Student: The target is a Leptospira tetratricopeptide repeat protein: MCEVKGDLIGAIHHRCREIDFLKTLFSLPEYPKLAMVGDHSDLVDRLILLAILYKNIGSFRQAIDCLEEAKVVAKRKRFRFPAKDLLSDLRWNSAAVQKS

The starting binder is: NSKKAENITKEQLVKLIIVFFKRYRSQQERKGQLPSSEILDKLIEVLEDVRSGSVSTAFSKLVDLFEEVGIDEAAAFAEIA

Backbone model:
Amino acid sequence: MCEVKGDLIGAIHHRCREIDFLKTLFSLPEYPKLAMVGDHSDLVDRLILLAILYKNIGSFRQAIDCLEEAKVVAKRKRFRFPAKDLLSDLRWNSAAVQKS
Amino acid sequence: NSKKAENITKEQLVKLIIVFFKRYRSQQERKGQLPSSEILDKLIEVLEDVRSGSVSTAFSKLVDLFEEVGIDEAAAFAEIA
Repeated sequence: MCEVKGDLIGAIHHRCREIDFLKTLFSLPEYPKLAMVGDHSDLVDRLILLAILYKNIGSFRQAIDCLEEAKVVAKRKRFRFPAKDLLSDLRWNSAAVQKS
Repeated sequence: NSKKAENITKEQLVKLIIVFFKRYRSQQERKGQLPSSEILDKLIEVLEDVRSGSVSTAFSKLVDLFEEVGIDEAAAFAEIA
């Protein structure tokens, strides 16, 4: 697993590909016939993991964007958004960084 | 030699793609690694081939992916049967 900043960038790339795969899968007409609600929870979880990676490299805007997208997916699929506190913390930290 | 290549439906192929993704991710997690970007790109290509109706091409690429990452494709076929 990536442990230094360069490794974190590589991890971000890998997470983006996972998310692209899930989005492409969900876009297929055949998928809804095979799907369980848990699959969209997996997308939300991947977006949260990506947000944490962006947070760890200081890219707070991108981290917030990932969590906003995850929140929209959770709302659309009618399940609880599990990262409300993380999103609030990121919004606060982003405001603090902008002021410094 | 690969079973049902000529008769595999889009639905069966999508099921097999989901099995591959879940098993590949689990394999990588046991190694402490993230899924390879190269493997995921190839898997997205398989999904696009399914979307375009190129079922035989998609299936062939998927079989190649099973072999590349060392996941038992026969067991995966049995799972979706």

Tutor: All structures and outcomes here are predictions, not measurements, and real binding may differ.

Student: Binder Val14 rests against target Leu34, and binder Asp41 salt-bridges target Arg17. Does Val14→Trp with Asp41→Glu compromise recognition?

Tutor: Yes, predicted recognition suffers. Tryptophan adds target Leu28 and Glu30, and the bridge survives, but binder Lys10 and Glu11 lose contact with that glutamate, suggesting crowding. The start remains the parent sequence, which only an improvement replaces.

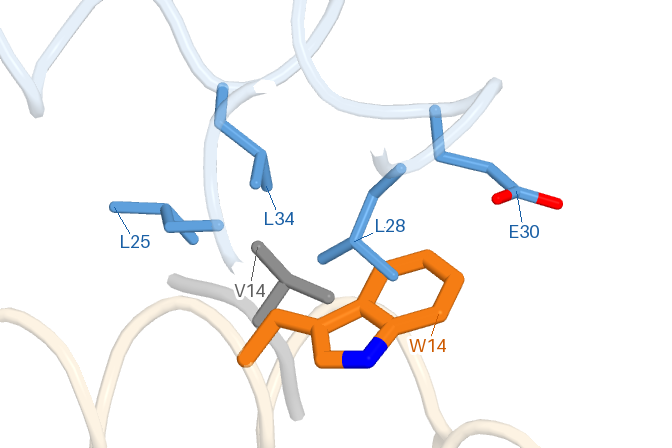
Val14→Trp, old side chain gray and new orange, with target Leu28, Glu30 and Leu34 in blue. Dashes in these pictures mark polar contacts in a single prediction; the text goes by what most predictions agree on, which may be fewer bonds.

Student: Binder Phe21 and Leu43 meet target Phe21; binder Leu34 touches target Ala11 and His14. True or false: Phe21→Tyr, Leu34→Asn and Leu43→Tyr together loosen binding.

Tutor: True, predicted binding is far weaker. Both tyrosines retain target Phe21, while asparagine leaves target Ala11 and hydrogen-bonds to Arg15. Lost nonpolar contact or extra bulk at 43 may be responsible.

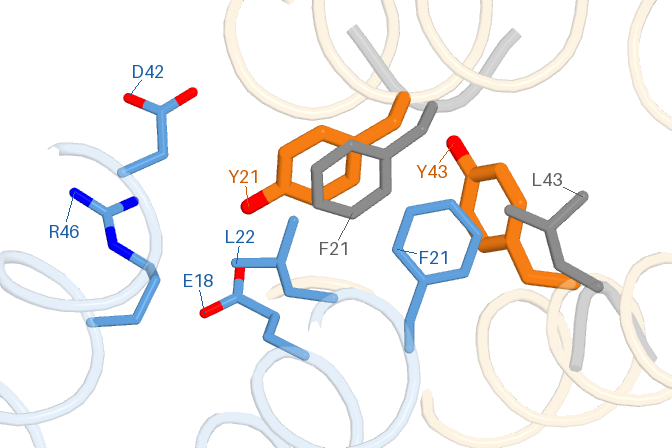
Phe21→Tyr and Leu43→Tyr near target Phe21 and Leu22.

Student: Binder Gly32 grazes target Met1, and binder Ser37 hydrogen-bonds to target His13 and His14. What is the expected outcome of Gly32→Leu with Ser37→Ala?

Tutor: Probably improved binding, so both are kept. Leucine remains peripheral, while alanine nestles against target His14 with a backbone hydrogen bond, perhaps a snugger fit.

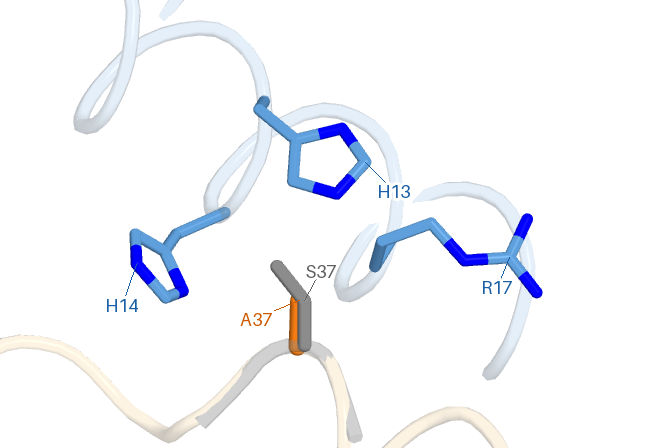
Ser37→Ala beside target His13, His14 and Arg17.

Student: Binder Leu34 and Leu43 still cover target Ala11, His14 and Phe21. What affinity change is expected for Leu34→Met with Leu43→Ile?

Tutor: A decrease. Methionine adds target Arg15 and isoleucine keeps target Phe21, but binder Ala37 loses its backbone hydrogen bond. The altered shapes may shift the loop and second helix.

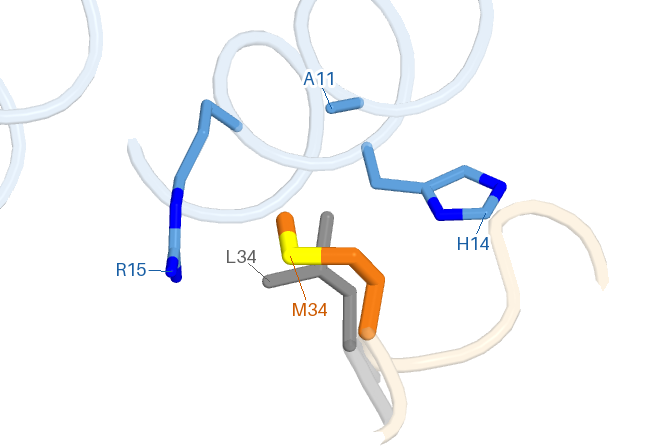
Leu34→Met with target Ala11, His14 and Arg15.

Student: Binder Phe21 contacts target Phe21 and Leu22; binder Glu48 skims target Thr24, and binder Val50 target Leu28 and Glu30. Would Phe21→Trp, Glu48→Ser and Val50→Tyr hurt binding?

Tutor: Yes, they're predicted to hurt badly. Tryptophan and tyrosine hydrogen-bond to target Asp42 and Glu30 respectively, but binder Ile44 and Leu47 lose target Asp20 and Leu25. Bigger rings may lever the second helix away.

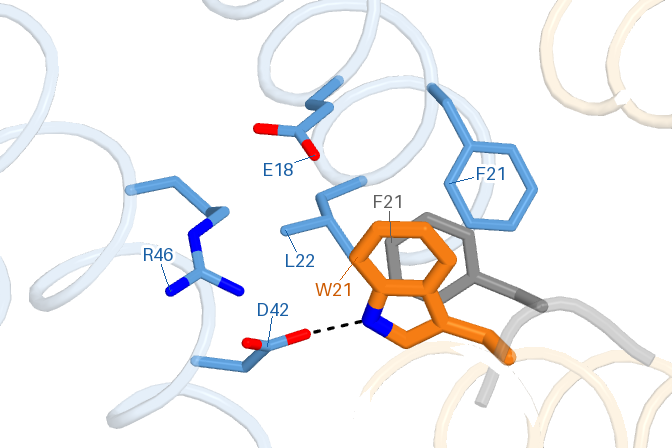
Phe21→Trp among target Glu18, Phe21, Leu22 and Asp42.

Student: Binder Glu11 touches target Leu34, and binder Pro35 has a backbone hydrogen bond to target His14. Does Glu11→Pro with Pro35→Val compromise recognition?

Tutor: Yes, modelled recognition weakens. Valine keeps the bond, while the new proline only brushes target Glu30. Proline may disturb the first helix, and removing one may slacken the loop.

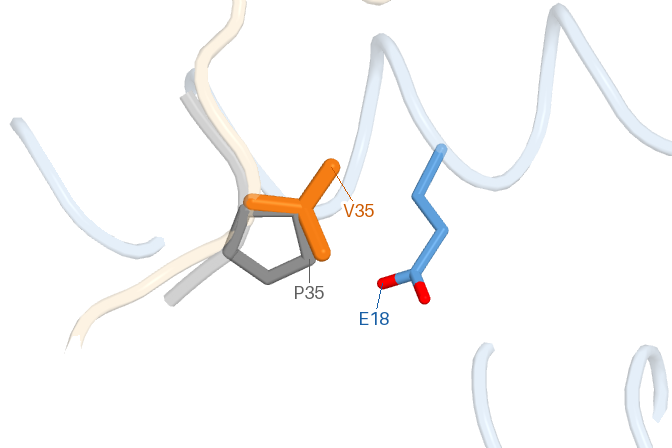
Pro35→Val near target Glu18.

Student: Binder Ile39 and Ser54 lack lasting target contacts. True or false: Ile39→Val with Ser54→Glu binds less tightly than the parent sequence.

Tutor: False; predicted binding is roughly equal, probably because neither replacement engages the target. Neither is kept.

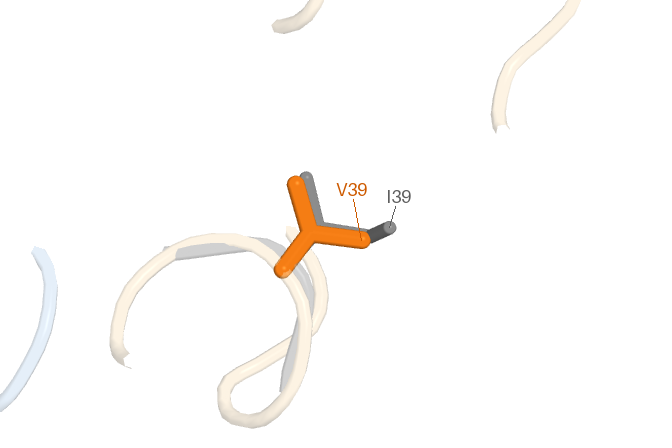
Ile39→Val, with no target residue close enough to draw.

Student: Binder Phe21 sits against target Phe21 and Leu22, while binder Asp49 has no steady target partner. What outcome is expected from Phe21→Tyr with Asp49→Asn?

Tutor: Probably improved binding, and both carry forward. Tyrosine keeps the ring contacts and hydrogen-bonds to target Glu18, a likelier explanation than the unengaged asparagine. Its earlier setback may reflect its companions.

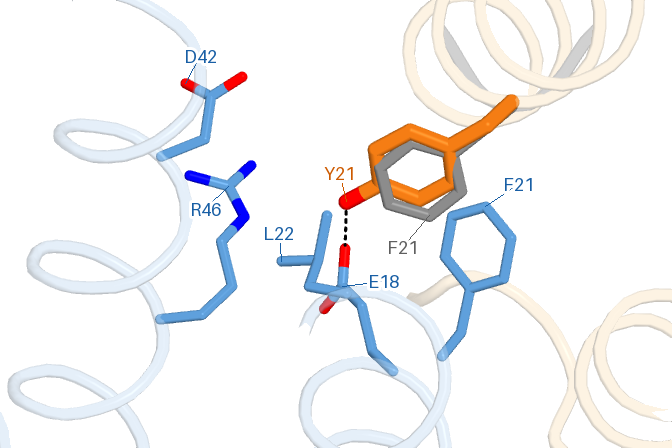
Phe21→Tyr with target Glu18, Phe21 and Leu22.

Student: Binder Glu11 skims target Glu30, Lys33 and Leu34; binder Asp41 and Leu43 hold target Arg17 and Phe21. What affinity change is expected for Glu11→Lys, Asp41→Asn and Leu43→Gln?

Tutor: A large decrease. The salt bridge to target Arg17 becomes a hydrogen bond, polar glutamine meets the target's ring, and binder Tyr21 loses its hydrogen bond. Any of these could contribute.

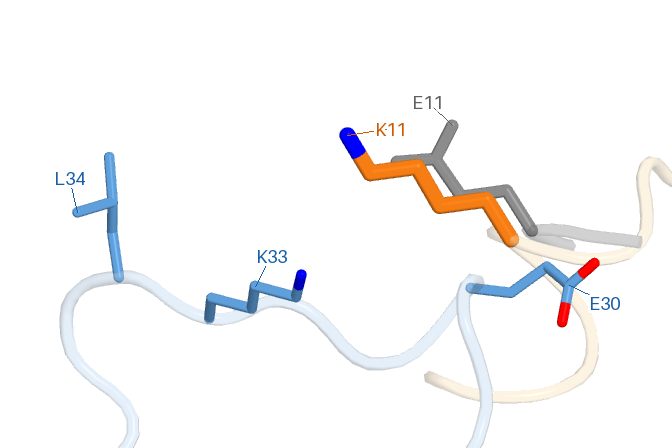
Glu11→Lys near target Glu30, Lys33 and Leu34.

Student: Binder Val14 and Asp41 meet target Leu34 and Arg17; binder Arg51 hydrogen-bonds to target Ser27 and touches Leu28. Would Val14→Thr, Asp41→His and Arg51→Lys hurt binding?

Tutor: No, likely no real effect is predicted, so the parent sequence stays. Threonine and lysine retain their target leucines, and histidine hydrogen-bonds to target Arg17. Extra contacts from binder Ala37, Ile44 and Leu47 may offset the lost bridge and serine bond.

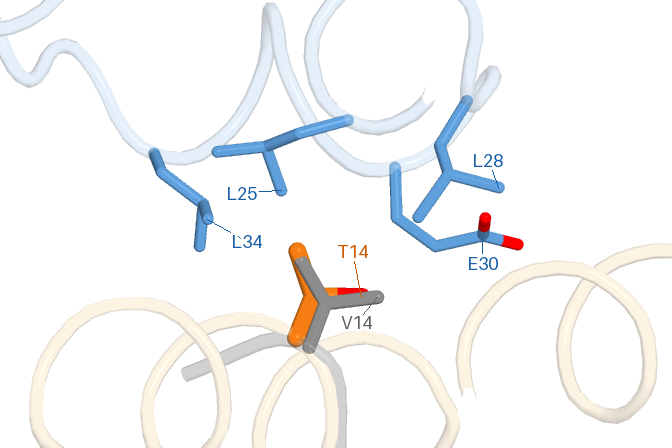
Val14→Thr with target Leu25, Leu28 and Leu34.

Student: Binder Tyr21 hydrogen-bonds to target Glu18, and binder Ala37 lies against target His13, His14 and Arg17. Does Tyr21→Phe with Ala37→Ser compromise recognition?

Tutor: Yes, predicted recognition declines. Phenylalanine loses target Glu18, and serine keeps only the backbone bond to target His14. Either loss could matter; this step cannot separate them.

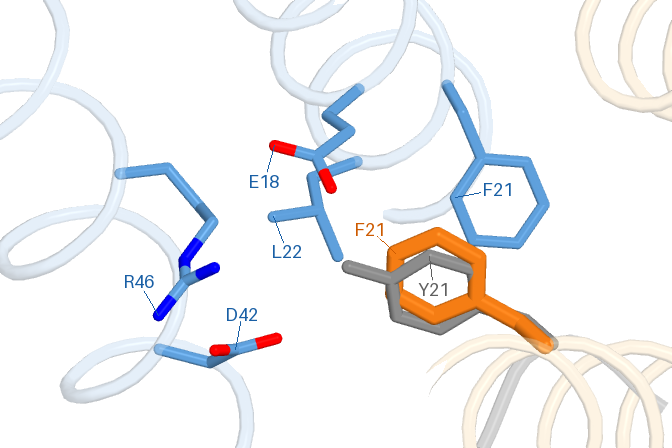
Tyr21→Phe beside target Glu18, Phe21 and Leu22.

Student: Binder Glu11 lightly touches target Glu30, Lys33 and Leu34, while binder Tyr21 engages target Glu18, Phe21 and Leu22. True or false: Glu11→Leu with Tyr21→Trp binds less tightly.

Tutor: True, as modelled. Leucine settles against target Glu30 and Leu34, and tryptophan hydrogen-bonds to target Asp42 instead of Glu18. Binder Ala37 loses target His13, so the larger ring may again unsettle the fit.

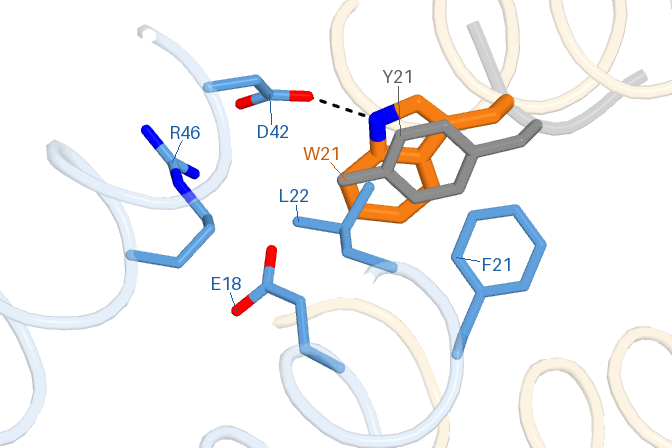
Tyr21→Trp among target Glu18, Phe21 and Asp42.

Student: Binder Ile18 touches target Leu25 and Tyr31, binder Leu32 is unengaged, and binder Leu40 covers target Arg17, Glu18 and Phe21. What outcome is expected from Ile18→Lys, Leu32→Gly and Leu40→Ala?

Tutor: Probably improved binding; all three are kept. Lysine preserves isoleucine's contacts, salt-bridges target Asp39 and hydrogen-bonds to target Leu34's backbone. Alanine retains only target Arg17, and glycine grazes target Cys2. Lysine's nonpolar stem and charged tip plausibly suit this patch, though its contribution isn't isolated.

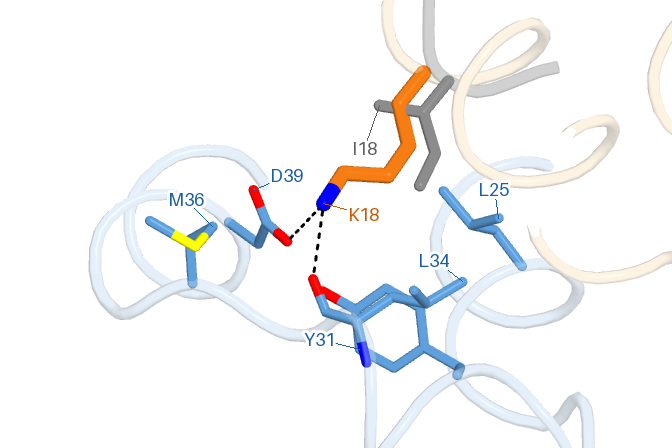
Ile18→Lys with target Leu25, Tyr31, Leu34 and Asp39.

Student: Binder Tyr21 and Leu43 both lean on target Phe21. What affinity change is expected for Tyr21→Ala with Leu43→Phe?

Tutor: A large decrease. No reliable bound arrangement emerges, so contacts can't explain it. Removing one ring may leave a hollow that the other cannot fill.

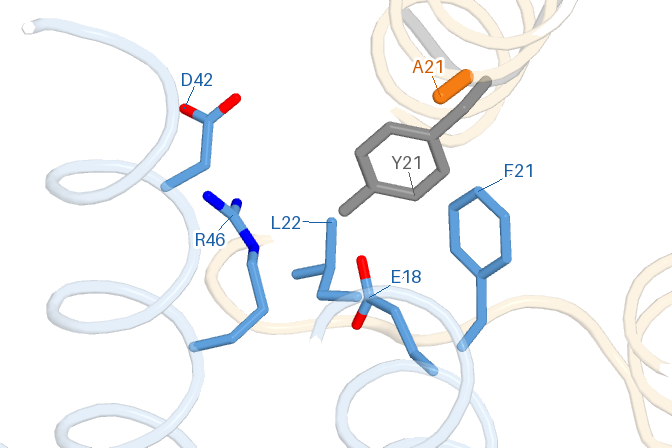
Tyr21→Ala laid onto the parent sequence's pose, near target Glu18, Phe21 and Leu22.

Student: Binder Lys18 bridges to target Asp39, binder Gly32 brushes target Cys2, and binder Leu47 covers target Phe21, Thr24 and Leu25. Would Lys18→Gln, Gly32→Ser and Leu47→Asp hurt binding?

Tutor: Yes, they're predicted to hurt severely, and the binder can't be placed with confidence. Putting aspartate's charge on a nonpolar patch is a plausible cause, as is removing lysine's charge.

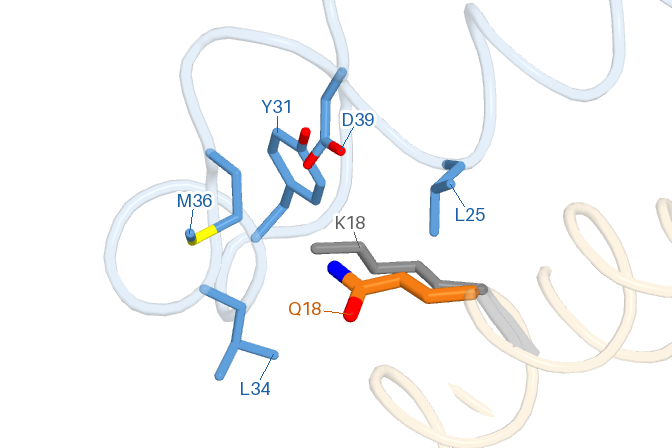
Lys18→Gln laid onto the parent sequence's pose, near target Leu25, Tyr31 and Asp39.

Student: Binder Tyr21 contacts target Glu18 and Leu22, and shares target Phe21 with binder Leu43. Does Tyr21→Glu with Leu43→Phe compromise recognition?

Tutor: Yes, predicted recognition falls sharply. Both retain target Phe21, and glutamate salt-bridges target Arg46 but abandons Glu18 and Leu22. A bridge may not replace the ring, though phenylalanine at 43 could also be harmful.

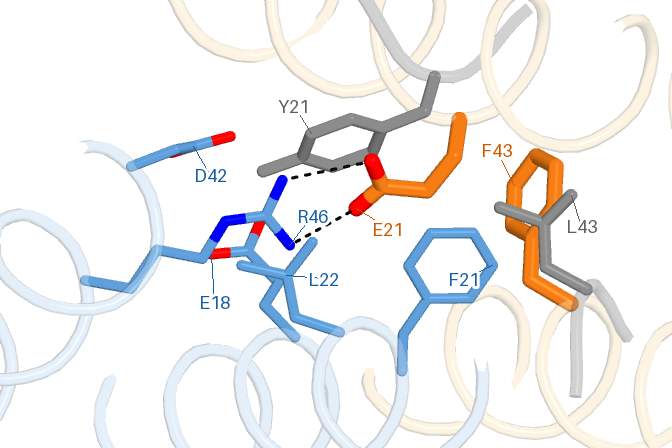
Tyr21→Glu and Leu43→Phe with target Glu18, Phe21 and Arg46.

Student: Binder Leu34 touches target Ala11, His14 and Arg15; binder Ala37 meets target His13, His14 and Arg17. True or false: Leu34→Gln with Ala37→Ser binds less tightly.

Tutor: False; computed binding is about equal, and neither is adopted. Those contacts persist, and serine hydrogen-bonds to both histidines. This region seems to tolerate polarity when packing survives.

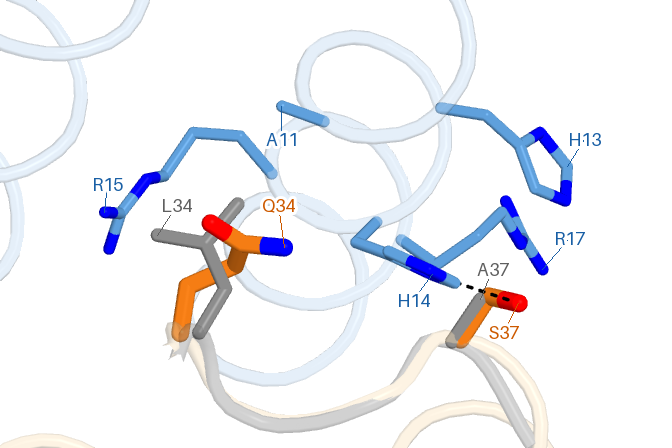
Ala37→Ser and Leu34→Gln beside target His13, His14 and Arg15.

Student: Binder Tyr21 hydrogen-bonds to target Glu18, and binder Gln33 skims target Cys2. What outcome is expected from Tyr21→Phe with Gln33→Glu?

Tutor: Probably unchanged binding, so the parent sequence stands. Glutamate merely grazes target Met1. Phenylalanine loses the hydrogen bond, but binder Arg25 now salt-bridges target Glu18, possibly compensating as it did not in the earlier phenylalanine step.

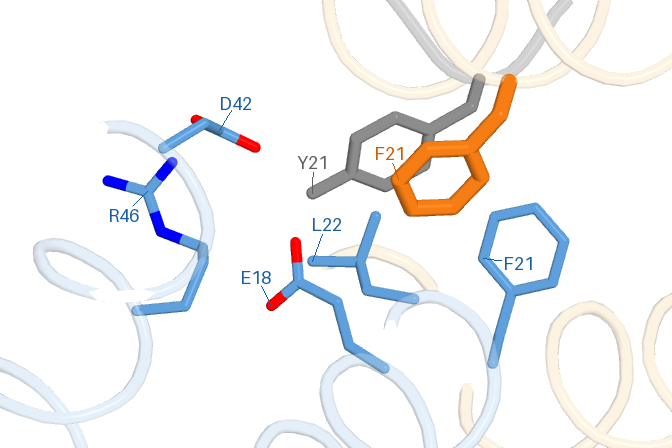
Tyr21→Phe near target Glu18, Phe21 and Leu22.

Student: Which design comes out best overall?

Tutor: The one carrying Ile18→Lys, Phe21→Tyr, Ser37→Ala, Leu40→Ala and Asp49→Asn, predicted to bind far better than the start: NSKKAENITKEQLVKLIKVFYKRYRSQQERKGQLPSAEIADKLIEVLENVRSGSVSTAFSKLVDLFEEVGIDEAAAFAEIA

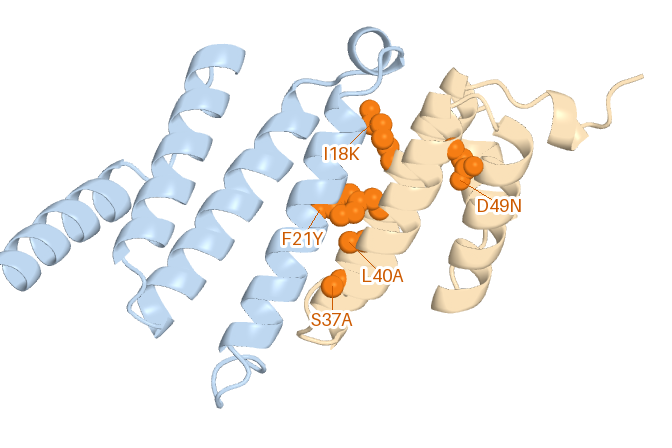
The final complex, target pale blue and binder pale orange, with side chains that differ from the start as orange spheres.

Student: What does this target want from a binder?

Tutor: The predictions favor nonpolar cover around target Phe21 and Leu25, supplied by binder Ile17, Leu43, Ile44 and Leu47. Binder position 21 suits a single aromatic ring, preferably tyrosine reaching target Glu18, though phenylalanine can sometimes serve. Binder position 37 suits a small residue against the target histidines, with leucine or perhaps glutamine at 34.

Around that core, they favor complementary charges: binder Lys18 toward target Asp39, binder Lys22 and Arg25 toward target Asp42, and binder Asp41 toward target Arg17.

In the binder, they disfavor tryptophan at 14 or 21, losing the ring at 21, replacing Leu43 and putting charge at 47. Because every step combines replacements, these individual preferences remain inferences.